# Mutations in a minibinder against a putative pterin-4-alpha-carbinolamine dehydratase

A helical surface rich in leucine and alanine offers few side chains for hydrogen bonding, so a binder must match its nonpolar shape while accommodating the polar groups around it. A site on the putative pterin-4-alpha-carbinolamine dehydratase from Glycomyces posed this problem.

Target sequence: MSDQPLTEAEIELALSELPGWSHVDDRLERTWSFGGHLQALAAATAIGLLNEQRNHHSDLAVNYDKLTVATTTHSAGHKVSAKDIDLATAVSLLLD

Starting minibinder, 63 residues: SLAQLYKLLGGLREFARWAARKVRESRAAGDSESTERYEEYYRAALQAIELVKLAIEEEKRRQ

Computed backbone of the complex, before any changes:
């Protein structure tokens, strides 16, 4: 079931196909750099809105020209689930 | 990069079309709560599109 937490082995396997993403503090996270603050803000806004279709949200942090995306599944006890892997994949397709 | 921004712009345009379709569907079903939510999504998408367009123009100036 997509809301069930993944094992460490399952997360490691998924991350092998998600370059740039890390499993930290029971979250998947990755940071992208942009040309400046406006571009980072635009990316954060777009990603946040696009994730509404997934009915699964992430934490978004903008630090000047950088956007950090972090995701975890609250219904899985604040652990990484398949929903987080799917979100990370979708964000990577847009930003890579 | 411009490639990233253009991909985001395309995704937002698809999202706007999706939201517009959901407005029509929920309105036809008499679901006023969902209709209002999808209308908000549509308006938000249009605003995000304008922001990304500004970011694209700024990125062009930097390159």
């Amino acid at each position: 079931m997509s809301d069930q937490p993944l094992t460490e082995a399952e997360i490691e396997l998924a991350l092998s196909e998600l370059p740039g993403w890390s499993h930290v503090d029971d979250r998947l996270e990755r940071t992208w750099s942009f040309g400046g603050h406006l571009q980072a803000l635009a990316a954060a806004t777009a990603i946040g809105l696009l994730n509404e279709q997934r009915n699964h949200h992430s934490d978004l942090a903008v630090n000047y020209d950088k956007l950090t995306v972090a995701t975890t599944t609250h219904s899985a006890g604040h652990k990484v689930s398949a929903k987080d892997i799917d979100l990370a994949t979708a964000v990577s397709l847009l930003l890579d | 990069s411009l490639a990233q921004l253009y991909k985001l712009l395309g995704g937002l345009r698809e999202f706007a079309r999706w939201a517009a379709r959901k407005v029509r569907e929920s309105r036809a079903a008499g679901d006023s709560e969902s209709t209002e939510r999808y209308e908000e999504y549509y308006r938000a998408a249009l605003q995000a599109i304008e922001l990304v367009k500004l970011a694209i123009e700024e990125e062009k100036r930097r390159q």

The binder's first helix initially set Leu8, Leu12 and Phe15 against a target patch including Ala46, Leu49, Leu50 and Leu94. Its second helix ran from target Glu52 to the loop at Gly35. Each variant was built on the running best and compared with it. All structures and outcomes came from a computational model, and none was measured in an experiment.

## Leucine 51 to valine

Mutating leucine 51 to valine was predicted to weaken binding. In the second helix, the leucine had rested against target Ala42 and Thr45. The shorter, beta-branched valine may have reached them poorly, although the variant could not be placed reliably.

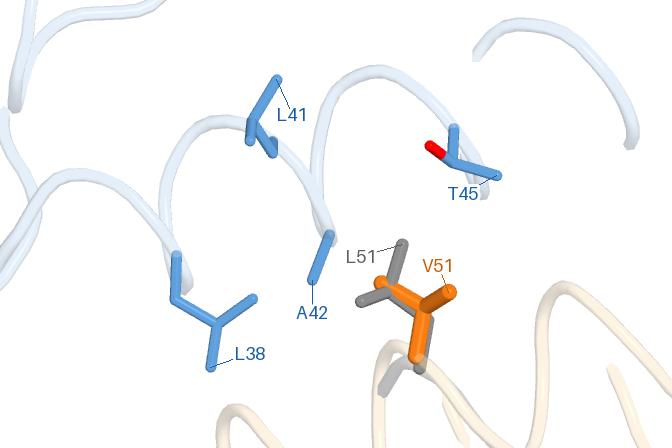
Leucine 51 to valine near target Ala42 and Thr45, with the old side chain gray, the new one orange and target residues blue. In every panel, a dashed line is a polar contact in that particular model; the description keeps to bonds found in a majority of the models.

## Leucine 12 to tyrosine, alanine 45 to isoleucine and alanine 48 to phenylalanine

Together, leucine 12 to tyrosine, alanine 45 to isoleucine and alanine 48 to phenylalanine were expected to reduce affinity sharply. Leu12 had covered target Ala46 and Leu50, while both binder alanines grazed target Leu49. No dependable complex emerged. Crowding was plausible, but could not be assigned to one mutation.

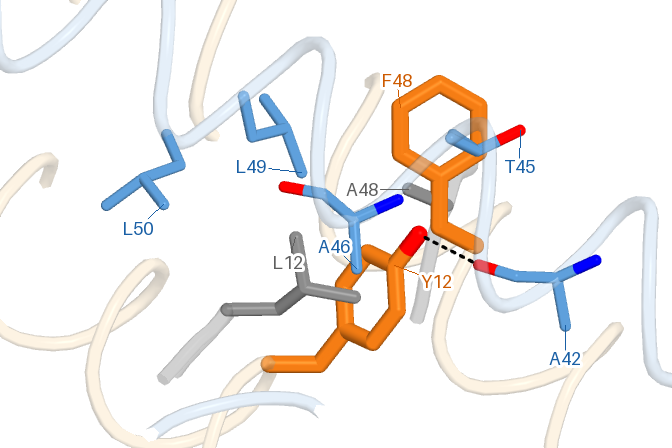
Leucine 12 to tyrosine and alanine 48 to phenylalanine near target Thr45, Ala46, Leu49 and Leu50.

## Tryptophan 18 to threonine, alanine 48 to methionine and glutamate 58 to leucine

A variant combining tryptophan 18 to threonine, alanine 48 to methionine and glutamate 58 to leucine was far less likely to bind, by the model. It removed the ring lying against target Gln53 and altered marginal contacts near target Thr45 and Leu38. Its placement was uncertain, leaving the cause unresolved.

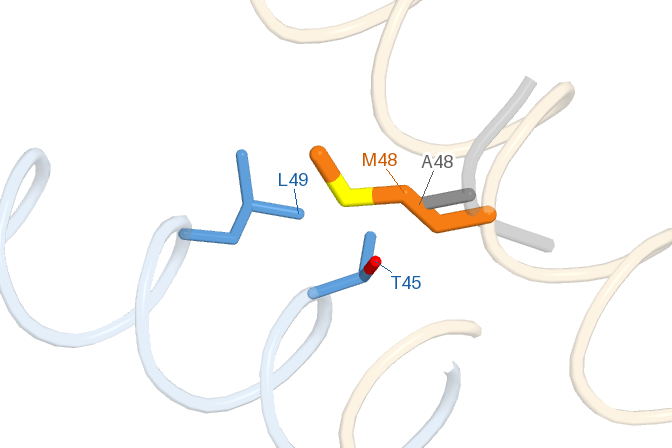
Alanine 48 to methionine near target Thr45 and Leu49.

## Tyrosine 41 to glutamate, valine 52 to alanine and glutamate 58 to arginine

Changing tyrosine 41 to glutamate, valine 52 to alanine and glutamate 58 to arginine was predicted to diminish binding greatly. Tyr41 had hydrogen-bonded to target Glu52, whereas the other residues made only glancing contact. Repulsion between glutamates may have contributed, but there was no trustworthy structure to check.

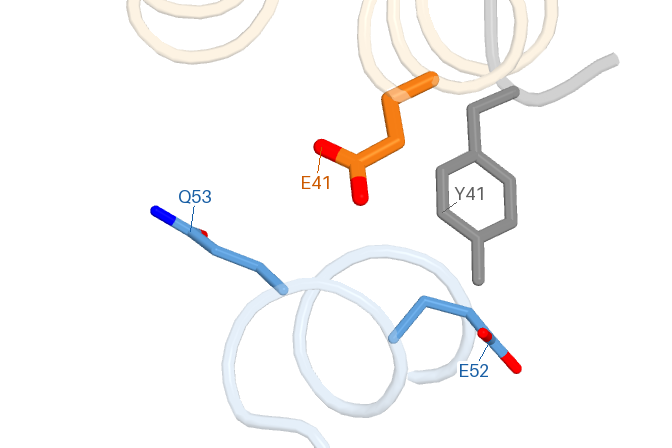
Tyrosine 41 to glutamate near target Glu52 and Gln53.

## Glycine 11 to phenylalanine

Mutating glycine 11 to phenylalanine was predicted to boost binding. Glycine had scarcely reached target Leu50 from the first helix, but the ring packed against Leu49, Leu50 and Leu94. Burying these leucines probably outweighed losses elsewhere, including the contact of binder Phe15 with target Leu50. This variant became the running best.

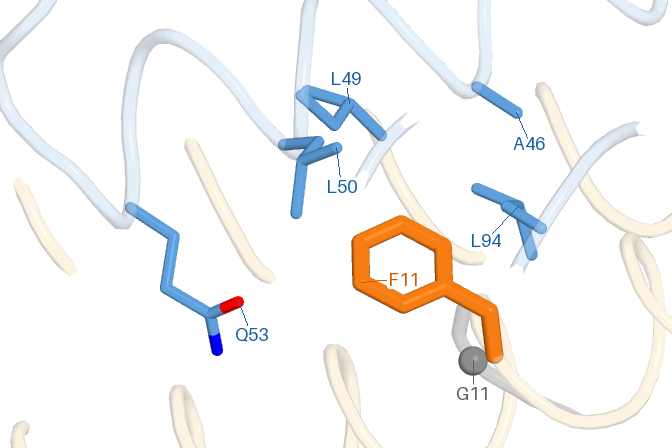
Glycine 11 to phenylalanine near target Leu49, Leu50 and Leu94.

## Alanine 55 to glutamate

Changing alanine 55 to glutamate left predicted binding about the same. Glutamate preserved the packing against target Leu38 and Gln39 but lost the backbone hydrogen bond to Gln39. Contacts gained and lost across the interface may have balanced, and alanine was retained.

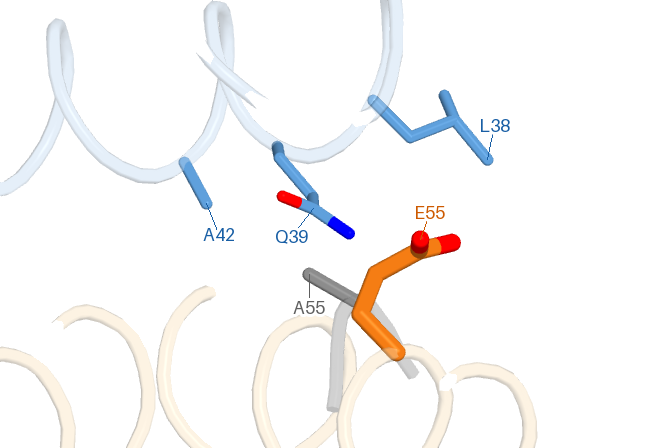
Alanine 55 to glutamate near target Leu38 and Gln39.

## Tryptophan 18 to tyrosine, alanine 45 to phenylalanine and alanine 55 to glutamine

The combination of tryptophan 18 to tyrosine, alanine 45 to phenylalanine and alanine 55 to glutamine was expected to hurt severely. The original residues had faced target Gln53, Leu49 and Gln39, respectively, and the variant found no convincing arrangement. Since position 55 had tolerated the similarly sized glutamate, the other mutations seemed likelier causes.

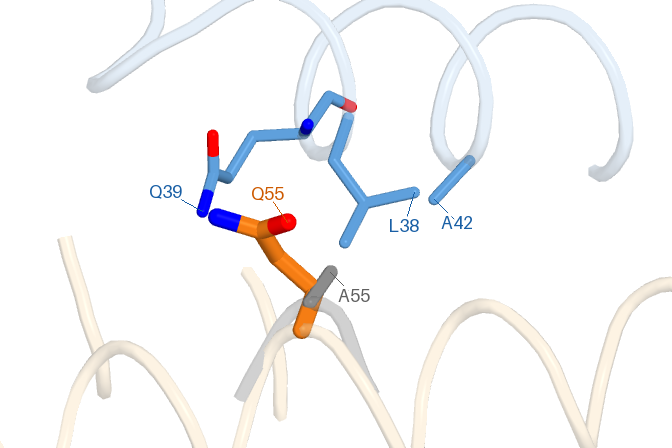
Alanine 55 to glutamine near target Leu38 and Gln39, with the variant overlaid on the earlier design's pose.

## Leucine 51 to phenylalanine

Mutating leucine 51 to phenylalanine was expected to reduce affinity. The ring kept target Leu38 and Ala42 and added Leu41, while binder Gln4 lost its packing against target Leu95. These contacts did not clearly explain the result, but the earlier valine result also suggested that leucine's shape mattered.

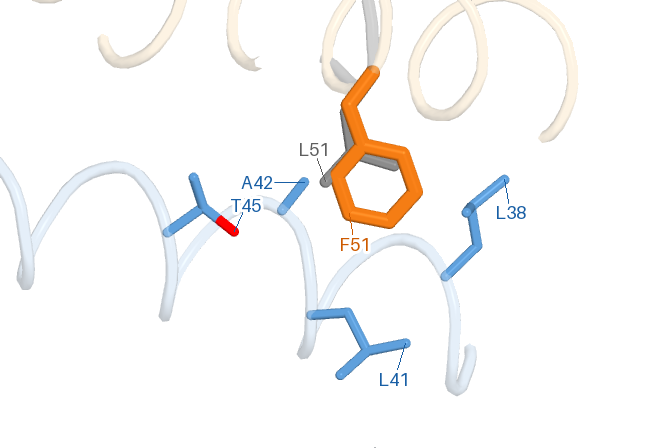
Leucine 51 to phenylalanine near target Leu38, Leu41 and Ala42.

## Glutamate 58 to methionine

Changing glutamate 58 to methionine was predicted to diminish binding. Both side chains merely brushed target Leu38 and Gln39. The cost may have been indirect, since binder Ala55 lost its packing on Leu38 and its hydrogen bond to Gln39, although binder Glu59 gained a bond to that glutamine.

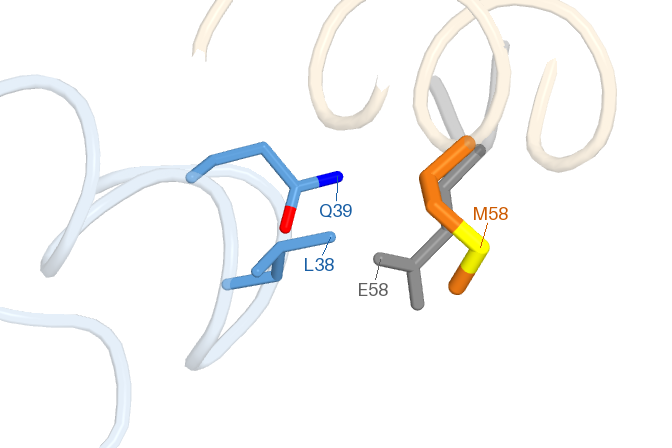
Glutamate 58 to methionine near target Leu38 and Gln39.

## Lysine 7 to tryptophan

Mutating lysine 7 to tryptophan made the design much less likely to bind, by the model. Lysine had donated hydrogen bonds to the backbone of target Leu93 and Asp96. A rigid indole probably could not reproduce them, although the new geometry remained undetermined.

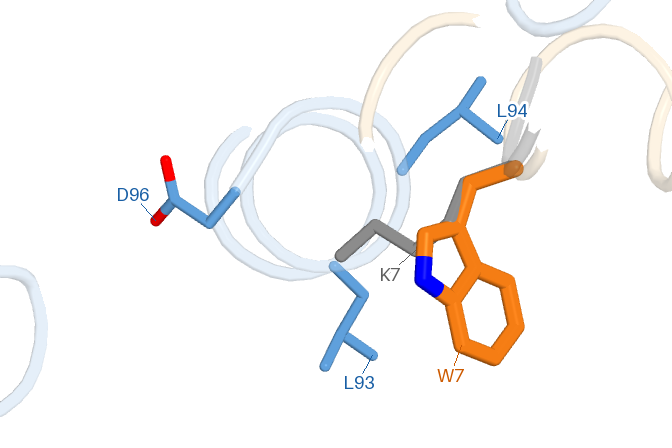
Lysine 7 to tryptophan near target Leu93 and Asp96.

## Lysine 7 to arginine

Mutating lysine 7 to arginine was predicted to strengthen binding. Arginine kept the bonds to the target backbone at Leu93 and Asp96 and extended them to Leu94. Its broad guanidinium group appeared well suited to the backbone oxygens at the end of this target helix. Arg7 joined Phe11 in the running best.

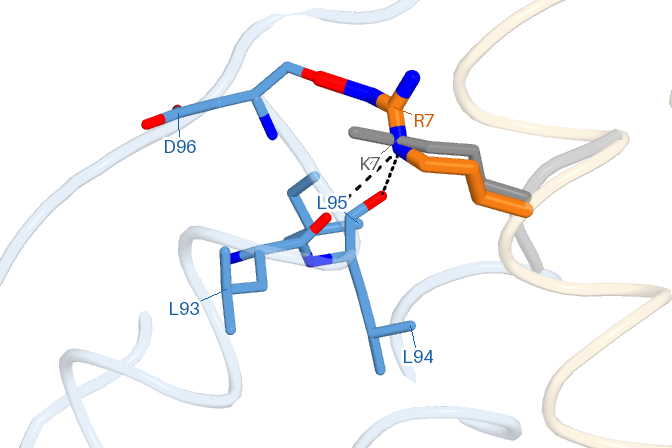
Lysine 7 to arginine near target Leu93, Leu94 and Asp96.

## Leucine 8 to arginine

Changing leucine 8 to arginine was expected to reduce affinity drastically. Leucine had nestled among target Ala43, Ala46, Leu94 and Leu95. The model could not settle on a complex, consistent with the cost of burying a charge among nonpolar groups.

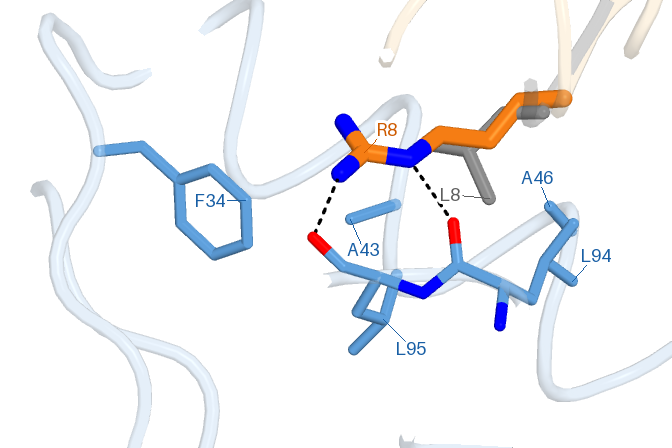
Leucine 8 to arginine near target Ala43, Ala46, Leu94 and Leu95.

## Alanine 55 to phenylalanine

Mutating alanine 55 to phenylalanine was predicted to weaken binding greatly. Alanine had sat close against target Leu38 and Gln39, and no reliable placement survived the change. Because flexible glutamate had been tolerated, the ring's rigid bulk was the probable obstacle.

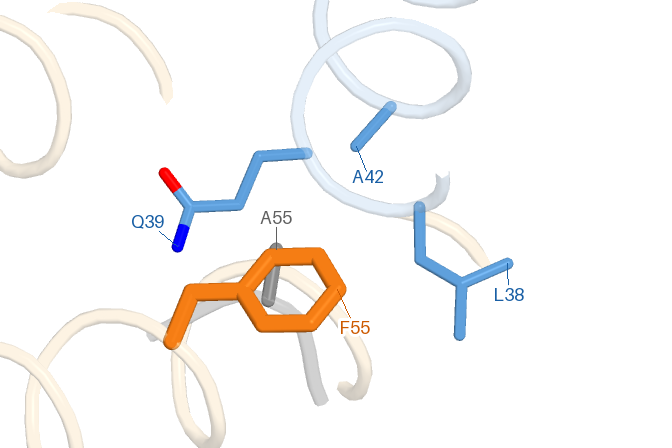
Alanine 55 to phenylalanine near target Leu38 and Gln39.

## Leucine 8 to phenylalanine, alanine 44 to leucine and alanine 48 to threonine

Introducing leucine 8 to phenylalanine, alanine 44 to leucine and alanine 48 to threonine was expected to hurt badly. Binder Leu44 remained marginal and Thr48 gained packing against target Thr45 and Leu49, but binder positions 8 and 12 both lost target Ala46. The larger ring may have displaced the first helix, though its effect was not isolated.

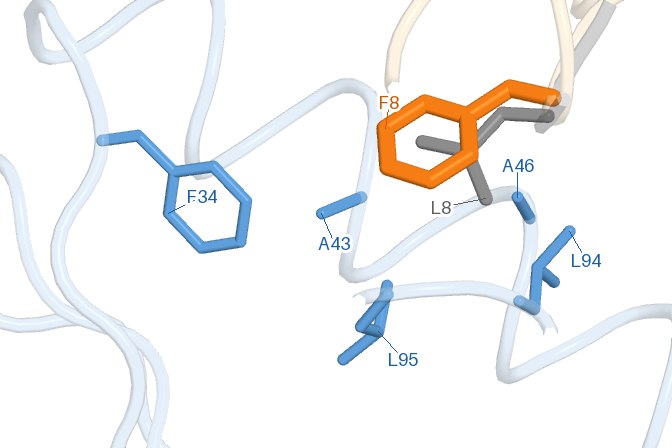
Leucine 8 to phenylalanine near target Ala43, Ala46, Leu94 and Leu95.

## Leucine 12 to phenylalanine, tyrosine 41 to histidine and arginine 62 to threonine

The variant with leucine 12 to phenylalanine, tyrosine 41 to histidine and arginine 62 to threonine was less likely to bind, by the model. Phe12 spread from target Ala46 onto Thr45 and Leu49. However, His41 lacked the hydrogen bond to target Glu52, Thr62 left target Gly35, and binder Arg7 lost its bond to target Leu93. The added packing apparently did not compensate.

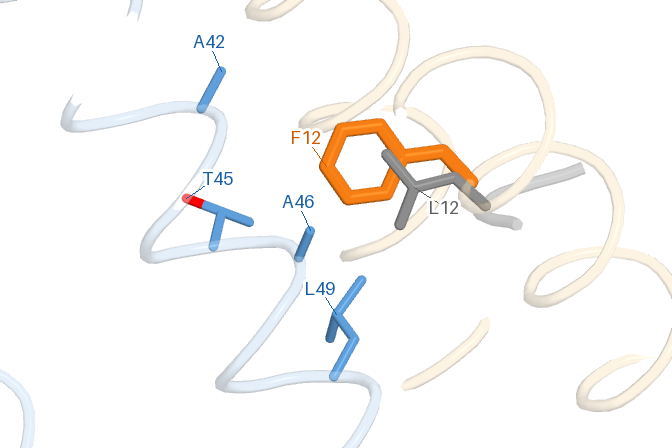
Leucine 12 to phenylalanine near target Thr45, Ala46 and Leu49.

## Phenylalanine 15 to tyrosine

Changing phenylalanine 15 to tyrosine was predicted to diminish binding. Tyrosine still lay against target Leu49 and Gln53 and added a hydrogen bond to the Leu49 backbone. Meanwhile, binder Phe11 lost target Leu49 and binder Arg7 lost target Leu93, suggesting that accommodating the hydroxyl disturbed the helix's other contacts.

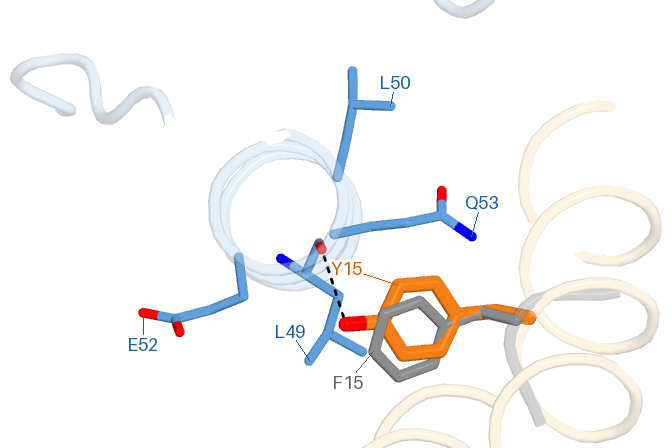
Phenylalanine 15 to tyrosine near target Leu49 and Gln53.

## Glutamine 4 to methionine

Mutating glutamine 4 to methionine was expected to enhance affinity. Methionine gave up a hydrogen bond to the backbone of target Leu95 but packed against both Leu95 and Phe34, nonpolar partners that plausibly suited its thioether. Binder Glu58 also gained a bond to target Gln39. Met4 was carried forward.

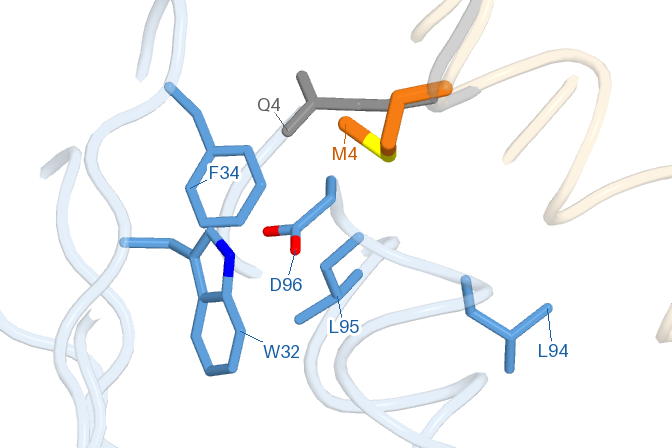
Glutamine 4 to methionine near target Phe34 and Leu95.

## Phenylalanine 11 to serine

Changing phenylalanine 11 to serine was predicted to weaken binding. Serine touched target Leu50 but missed Leu49 and Leu94. Binder Leu12 and Phe15 regained contact with Leu50, apparently without replacing the burial that the ring had provided.

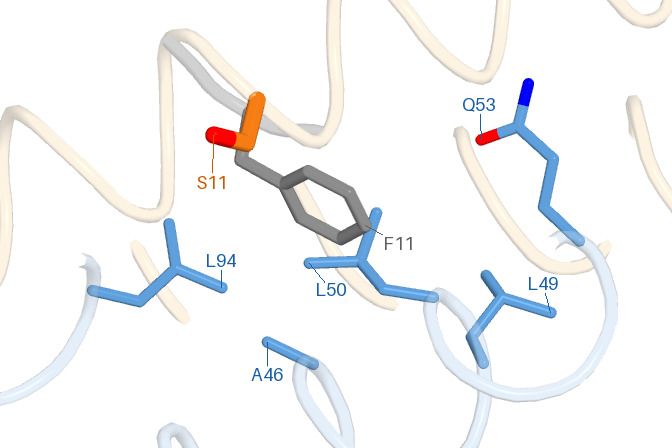
Phenylalanine 11 to serine near target Leu49, Leu50 and Leu94.

## Valine 23 to alanine, glutamate 40 to glycine and glutamate 58 to aspartate

Together, valine 23 to alanine, glutamate 40 to glycine and glutamate 58 to aspartate were expected to help. Binder positions 23 and 40 made no persistent target contact before or after. Asp58, like glutamate, packed against target Leu38 and hydrogen-bonded to Gln39. The contacts therefore did not explain the gain. All three mutations were kept.

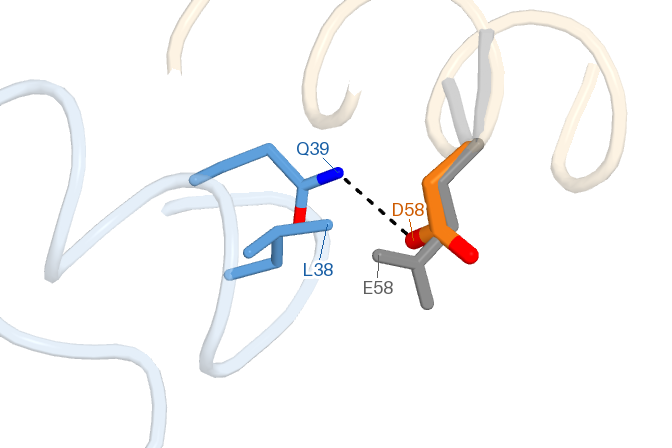
Glutamate 58 to aspartate near target Leu38 and Gln39.

## The final design and the target's preferences

This last variant, carrying Met4, Arg7, Phe11, Ala23, Gly40 and Asp58, was the best overall. It was predicted to bind far better than the starting design, with a confidently modelled interface.

Final sequence: SLAMLYRLLGFLREFARWAARKARESRAAGDSESTERYEGYYRAALQAIELVKLAIEDEKRRQ

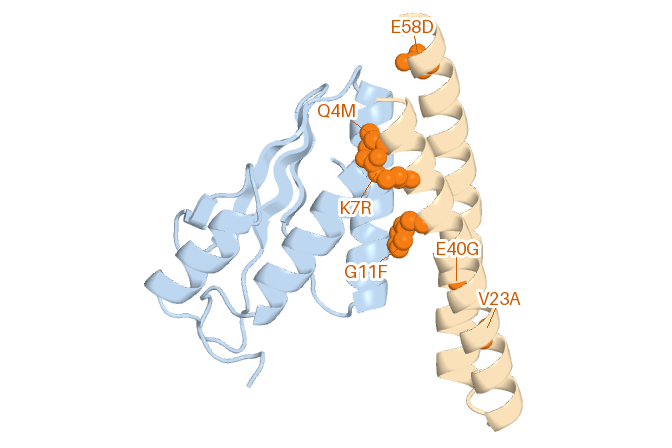
The final complex, with the target pale blue, the binder pale orange and side chains that differ from the start as orange spheres.

On the binder's first helix, the predictions favored a nonpolar face: methionine at 4 against target Phe34 and Leu95, leucine at 8 against target Ala43 and Ala46, and phenylalanine at 11 across target Leu49, Leu50 and Leu94. They preferred arginine at 7 as a donor to the target's terminal backbone, and phenylalanine over tyrosine at 15.

On the second helix, they favored leucine at 51 and a small or flexible residue at 55. An acidic residue at 58 beside target Gln39 and tyrosine at 41 beside target Glu52 also persisted, although their support came largely or wholly from combined mutations. The predictions argued against a charged residue such as arginine at 8, a very small residue at 11, and aromatic bulk at 7, 51 or 55. Every combination that enlarged binder Ala44, Ala45 or Ala48 also fared much worse, so keeping these small was the safer choice, though none was tested alone.